A nanobody against TusB

The surface covered by the binder spanned a helix, nearby strands and several loops, mixing charged side chains with hydrophobic ones. It belonged to TusB, a sulfurtransferase complex subunit from Gammaproteobacteria, and the binder was a nanobody. Every structure and effect described here came from computation, not measurement.

Here is the target: MAVLHILSNPDAAASCLASMADGDALLILGDGAFALANLVPPERSGVIAQDALDRGIALSEGVDRLSYANFVEWVVAYRSSVSWT

And here is the starting nanobody: DVQLQASGGGSVQAGGSLRLSCVASQNTDGIIDMGWYRQVPGSQRERVALIRGSFKSYAGSVEGRFTISRDNAKNSIYLQMNNLKPEDSAVYYCRAFSDRDYWGQGTQVTVSS

Here is the predicted structure of the unmutated complex.
């Protein structure tokens, strides 16, 4: 079953990526956006665009730019989630 | 298992339009996202468009020219391709993702200059 990993603590990024199984998705919000400088995005990756913008973080092509409404839809679609705070 | 049936490919002059269709064998209740990918021989398959709920995204090379849409009543997605260019020539694949990827057979798009 696919799991949505929600990353808000950039210091947890390595543990988060190590825990992801095939088919899992990564959603980055808040201060988690600082992790983007040092991670290779998984195939299914998104970041809250406003959170990255607020922190001056450039967005790469490997990460979907999401609204908070998109975030809610991801949570509903991926029935299971894990938060990395 | 989800089975995907894609159609709508063909040959067209540059500047023309085509509409691709993809029908899923079951309703989309368990499907997280769907999309269109394309492949030129000798290259990796690339994402062209993705739809997930209200979220839509496009490859930069097609943004403004291609539109993905979904009709849940027909378990279908579509790709409207306008202002086609020779570099859009490829085999186009429909994809659905739930707990794994499901792929349709490709449909050839050929754009002549």
């Amino acid at each position: 079953m696919a799991v949505l990993h929600i990353l808000s603590n950039p210091d947890a990024a390595a543990s988060c990526l190590a825990s992801m199984a095939d088919g899992d998705a990564l959603l980055i919000l808040g201060d988690g956006a600082f992790a983007l400088a040092n991670l290779v995005p998984p195939e299914r990756s998104g970041v809250i665009a406003q959170d990255a913008l607020d922190r001056g973080i450039a967005l790469s092509e490997g990460v979907d730019r999401l609204s908070y409404a998109n975030f809610v839809e991801w949570v509903v679609a991926y029935r299971s989630s894990v938060s990395w705070t | 298992d989800v089975q995907l049936q894609a159609s709508g490919g063909g040959s067209v002059q540059a500047g023309g339009s085509l509409r691709l269709s993809c029908v899923a064998s079951q309703n989309t209740d368990g499907i997280i996202d769907m999309g269109w990918y394309r492949q030129v021989p000798g290259s990796q398959r690339e994402r062209v468009a993705l739809i997930r709920g209200s979220f839509k995204s496009y490859a930069g090379s097609v943004e403004g020219r291609f539109t993905i849409s979904r009709d849940n009543a027909k378990n279908s997605i579509y790709l409207q391709m306008n202002n086609l260019k020779p570099e859009d020539s490829a085999v186009y694949y429909c994809r659905a993702f739930s707990d794994r990827d499901y792929w349709g057979q490709g449909t050839q798009v050929t754009v002549s200059s």

Numbering runs sequentially along each chain, without antibody conventions. Each mutant was made from, and compared with, the best design so far, which we call the template.

1. We begin with S54E/F97L. In CDR2, S54 had hydrogen-bonded to the target's N70 and E73, while F97 in CDR3 lay against its A2, G23, R44 and Y78. The prediction was an improvement on the template. E54 rested on E73, and L97 kept only G23 and R44. Elsewhere, the binder's D33 gained a salt bridge to R44, its Y37 met E43, and its D101 no longer crowded that acid, although its R52 approached the like-charged R44. Better charge pairing may explain the gain, but neither mutation was tested alone. Both were carried forward.

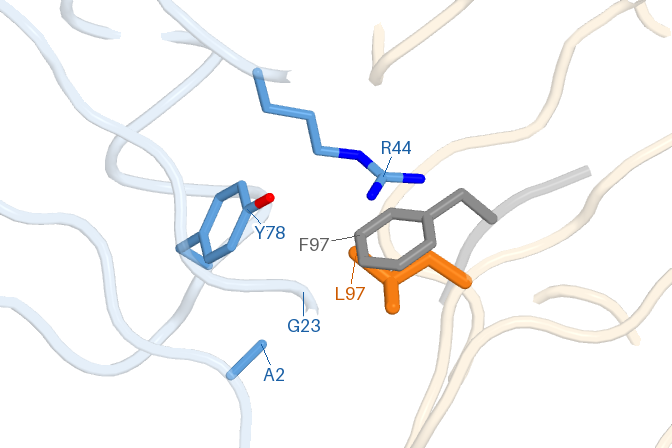
F97L with the old side chain gray, the new one orange, and target residues A2, G23, R44 and Y78 blue. Each close-up shows one of several predicted models, with close polar atoms joined by dashes; the discussion ignores those that don't recur across predictions.

2. M34E changed a CDR1 residue that had no steady contact with TusB. Relative to the template, it made a poorer predicted binder. E34 also stayed off the target, yet the binder's R52 lost A77 and Y78, and its F55 lost W74. This position usually points into the nanobody core, where a charge could have disturbed the loops.

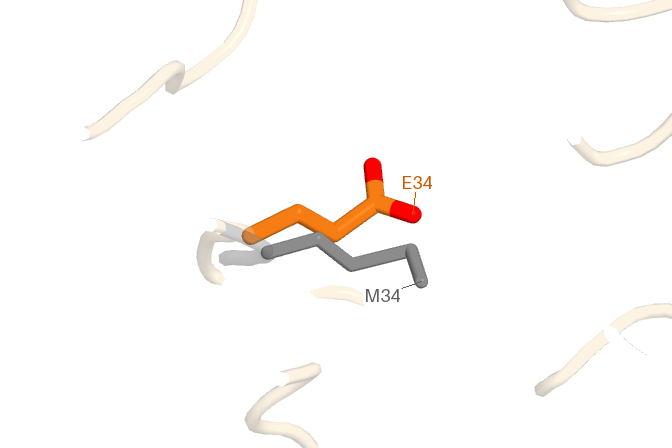
M34E, with no target residue near enough to draw.

3. I32V shortened a CDR1 side chain that sat against the target's A77 and Y78. After this mutation, the nanobody was predicted to bind far more loosely. No reliable pose emerged, so there were no new contacts to read. Valine is just one carbon smaller, suggesting that this hydrophobic contact needed a close fit.

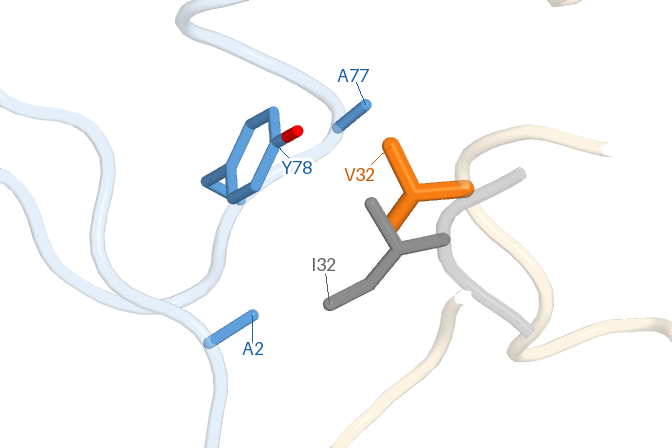
I32V beside target residues A2, A77 and Y78.

4. R95Y/L97G altered CDR3, where R95 formed a salt bridge with the target's E43, close to R44, and L97 leaned on G23 and R44. The modelled grip was greatly loosened, and the binder could not be placed with confidence. Losing the charge pair, the leucine's packing, or both could have been responsible.

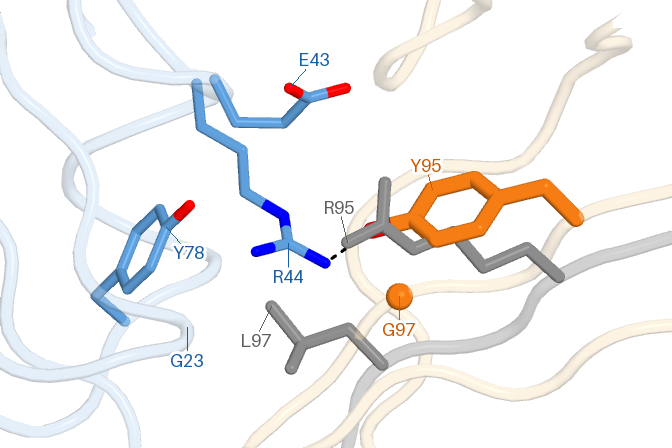
R95Y/L97G with target residues G23, E43, R44 and Y78.

5. R95I replaced that same partner of the target's E43, leaving L97 intact. Introduced into the template, it produced a large loss in predicted binding, with no dependable pose. Neither isoleucine nor tyrosine can form a salt bridge, so the attraction to E43 probably outweighed any repulsion from R44.

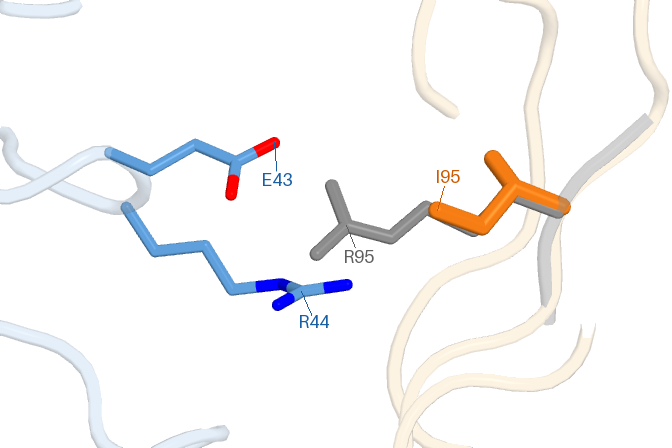
R95I laid onto the template's pose, near target residues E43 and R44.

6. I32Y/D33Q changed two CDR1 neighbors, one touching the target's A77 and Y78, the other paired with R44. The computed result was a steep regression from the template, and the binding position was uncertain. Tyrosine may have been too bulky, and glutamine lacked the negative charge, but this mutant could not separate the two effects.

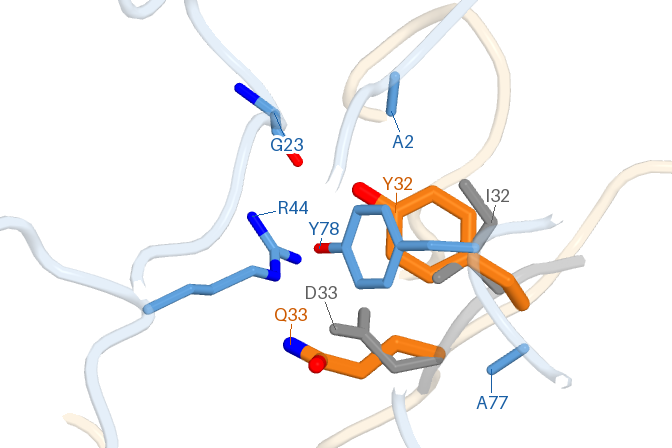
I32Y/D33Q laid onto the template's pose, with target residues including R44, A77 and Y78.

7. F55S removed a CDR2 ring that lay across the target's D64, L66, N70 and W74. It made the nanobody a much poorer predicted binder than the template. No convincing pose was found, plausibly because a small polar side chain could not cover hydrophobic L66 and W74.

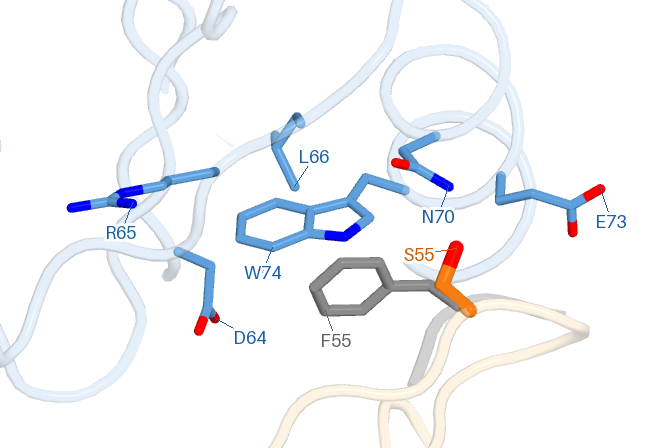
F55S laid onto the template's pose, among target residues including D64, L66, N70 and W74.

8. I32M offered the target's A77 and Y78 a flexible, unbranched side chain in place of isoleucine. Afterward, the nanobody was expected to bind far more loosely, and its placement was unreliable. Together with the valine and tyrosine mutants, this suggested that isoleucine's shape mattered beyond its hydrophobicity.

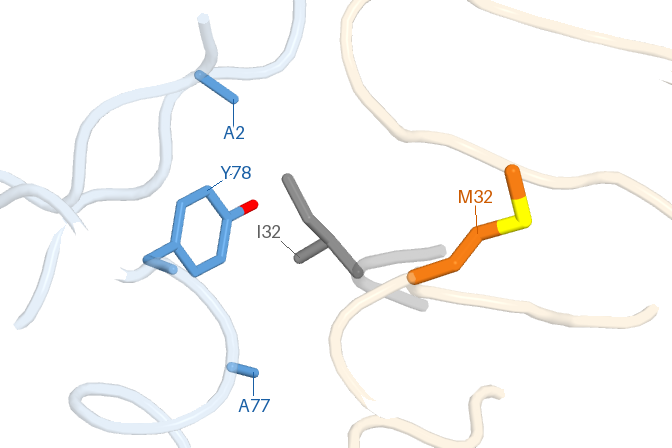
I32M laid onto the template's pose, beside target residues A2, A77 and Y78.

9. D101E lengthened the CDR3 acid that formed a salt bridge with the target's R44. The predicted grip was sharply weakened, leaving no trustworthy pose. Since the charge was preserved, geometry was the likely cause: the extra carbon may have misaligned the bridge or brought the acid toward the target's E43.

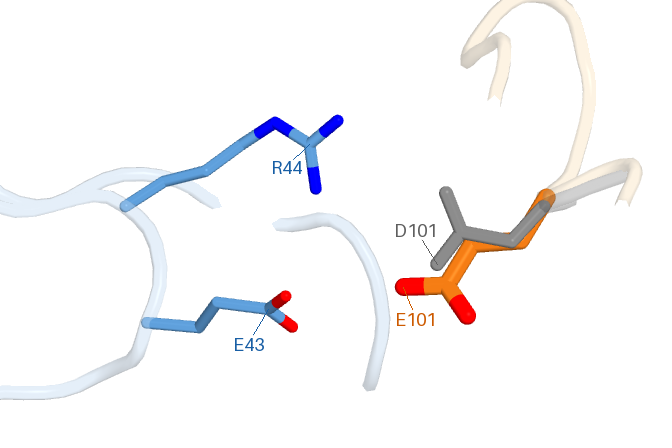
D101E near target residues E43 and R44.

10. D33W exchanged the other acid paired with the target's R44 for a large aromatic. In the template, it produced a large drop in computed binding, and the pose was unresolved. Like the earlier glutamine, tryptophan removed the charge, which pointed to the salt bridge being important, though bulk may also have hurt.

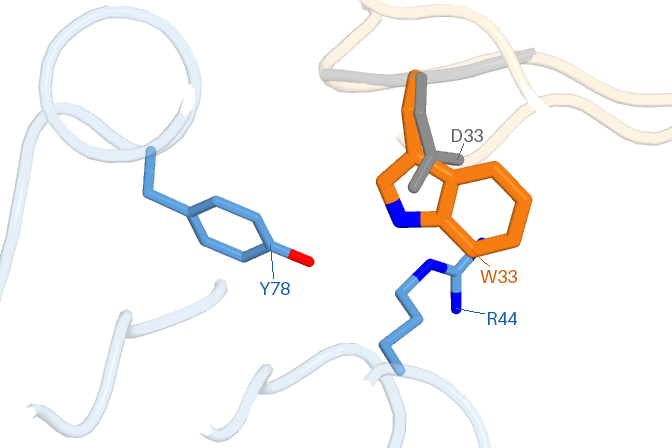
D33W laid onto the template's pose, near target residues R44 and Y78.

11. F55E put an acid in place of the ring covering the target's D64, L66, N70 and W74. The prediction was a regression from the template. The binder took a different pose, with E55 against the target's A58 and L59 and hydrogen-bonded to the L59 backbone. As with serine, lost hydrophobic packing was the likely cause, and D64 may also have repelled the new charge.

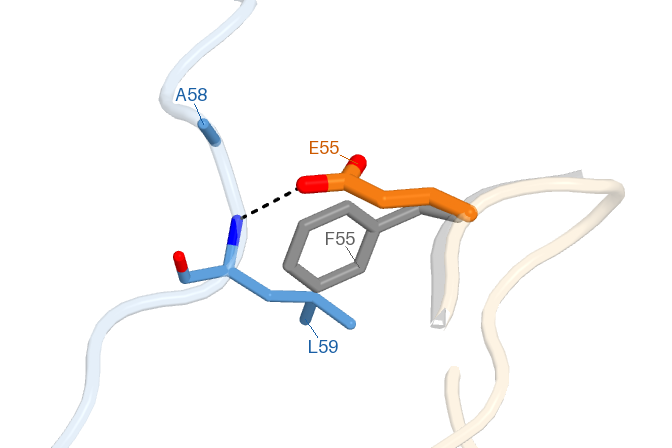
F55E with the template laid onto the new pose, near target residues A58 and L59.

12. S98L replaced a CDR3 serine that only grazed the target's A2. Relative to the template, it made a better predicted binder. L98 had no steady contact with TusB, so the contacts did not explain the gain; an effect on loop shape was one possibility. This mutant became the template.

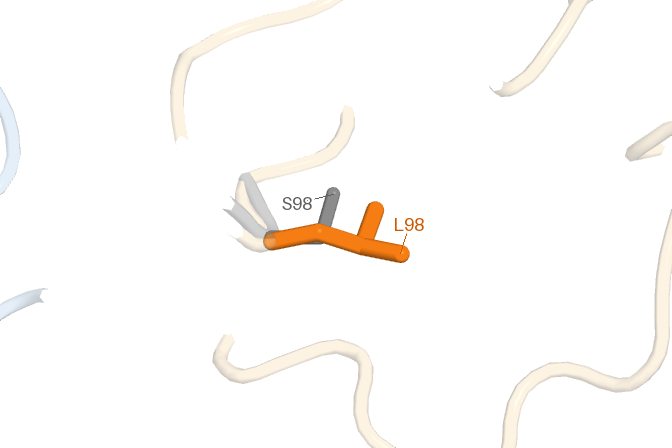
S98L, with no target residue within drawing range.

13. R52W changed a CDR2 arginine that lay along the target's W74, A77 and Y78, near the like-charged R44. After this mutation, predicted binding was far looser, with no credible pose. Although the repulsion was removed, a broad, rigid ring probably could not fit where a slender chain had.

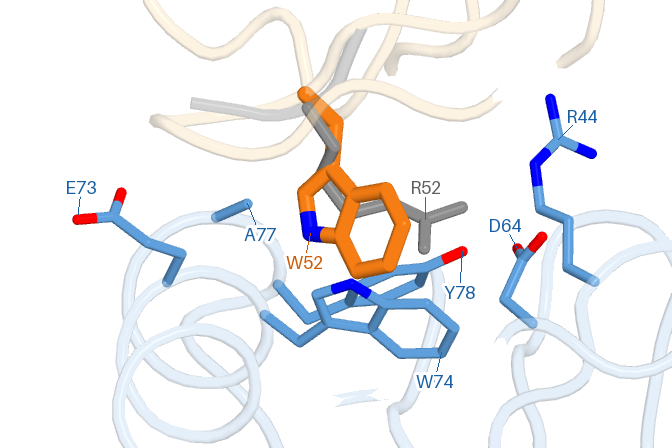
R52W laid onto the template's pose, among target residues including R44, W74, A77 and Y78.

14. G53R added a side chain in CDR2, where glycine had only brushed the target's E73. The modelled grip was thereby tightened. R53 formed a salt bridge with E73 and stretched across it, V76 and A77. Arginine apparently suited this helix, offering a charged tip to the acid and a hydrocarbon stem to its neighbors. The mutation joined the template.

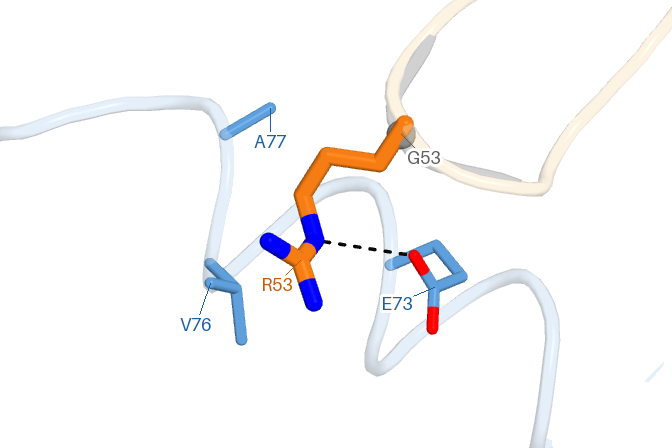
G53R beside target residues E73, V76 and A77.

15. R52M/R53G replaced both adjacent arginines, the first lying on the target's W74, A77 and Y78, the second on E73, V76 and A77. Introduced into the template, the pair produced a loss in predicted binding. M52 kept the same packing partners without a charge near R44, but G53 hardly reached E73. Undoing G53R could account for the loss, so methionine's own effect remained unknown.

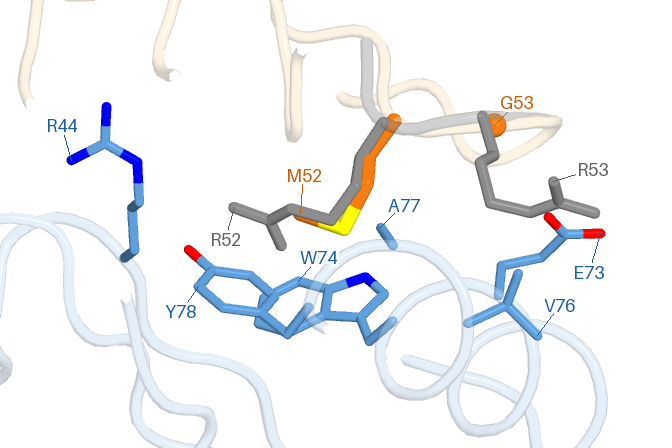
R52M/R53G with target residues including E73, W74, V76, A77 and Y78.

16. K56I changed a CDR2 lysine with no lasting target contact. The computed result was a severe regression from the template. The binder shifted to another pose, and I56 made no steady contact either. The contacts offered no explanation, though a branched hydrophobic residue might have reshaped the loop.

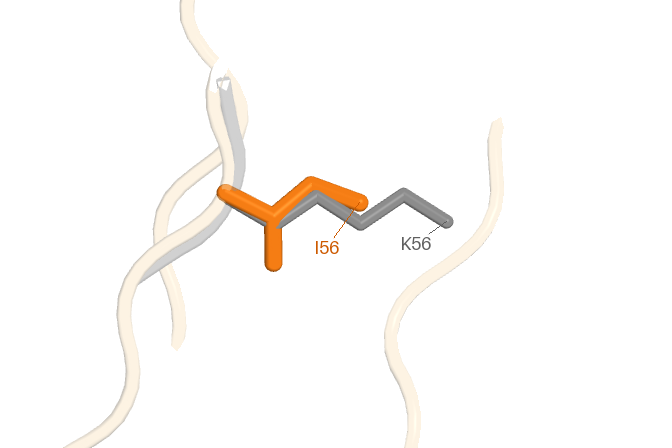
K56I with the template laid onto the new pose and no target residue close enough to show.

The best design overall was mutant 14, carrying G53R/S54E/F97L/S98L. It was predicted to bind far better than the start, with a confidently modelled interface.

Here is its sequence: DVQLQASGGGSVQAGGSLRLSCVASQNTDGIIDMGWYRQVPGSQRERVALIRREFKSYAGSVEGRFTISRDNAKNSIYLQMNNLKPEDSAVYYCRALLDRDYWGQGTQVTVSS

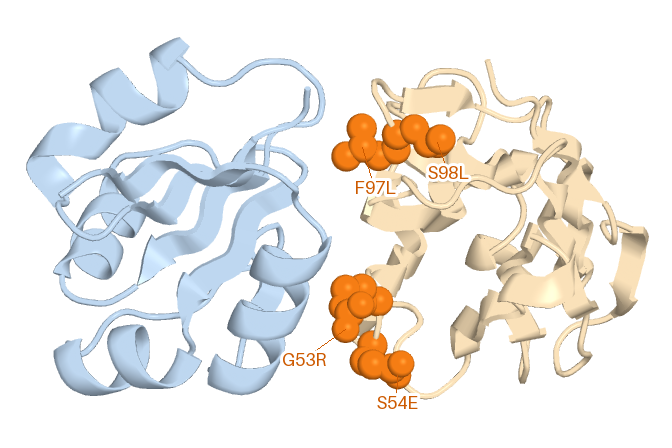
The final complex, with the target pale blue, the binder pale orange, and side chains that differ from the start as orange spheres.

So what did this target want from a binder? Around its helix, the predictions favored closely fitted side chains: isoleucine at binder position 32 against A77 and Y78, phenylalanine at 55 over L66 and W74, a slender arginine at 52, and another arginine at 53 reaching E73. At the target's E43 and R44, they favored complementary charges, with the binder's R95 facing E43 and its short acids D33 and D101 facing R44. The binder's R47 and S57 also engaged the target's D64, and its Y37 met E43, but these went untested. E54 and L97 were favored as a pair, and L98 for reasons unclear.

The predictions argued against resizing I32 or D101, putting polar residues at 55 or a bulky ring at 52, and removing the salt bridges. They also urged care with M34 and K56, where mutations lowered modelled binding even though neither residue steadily touched the target.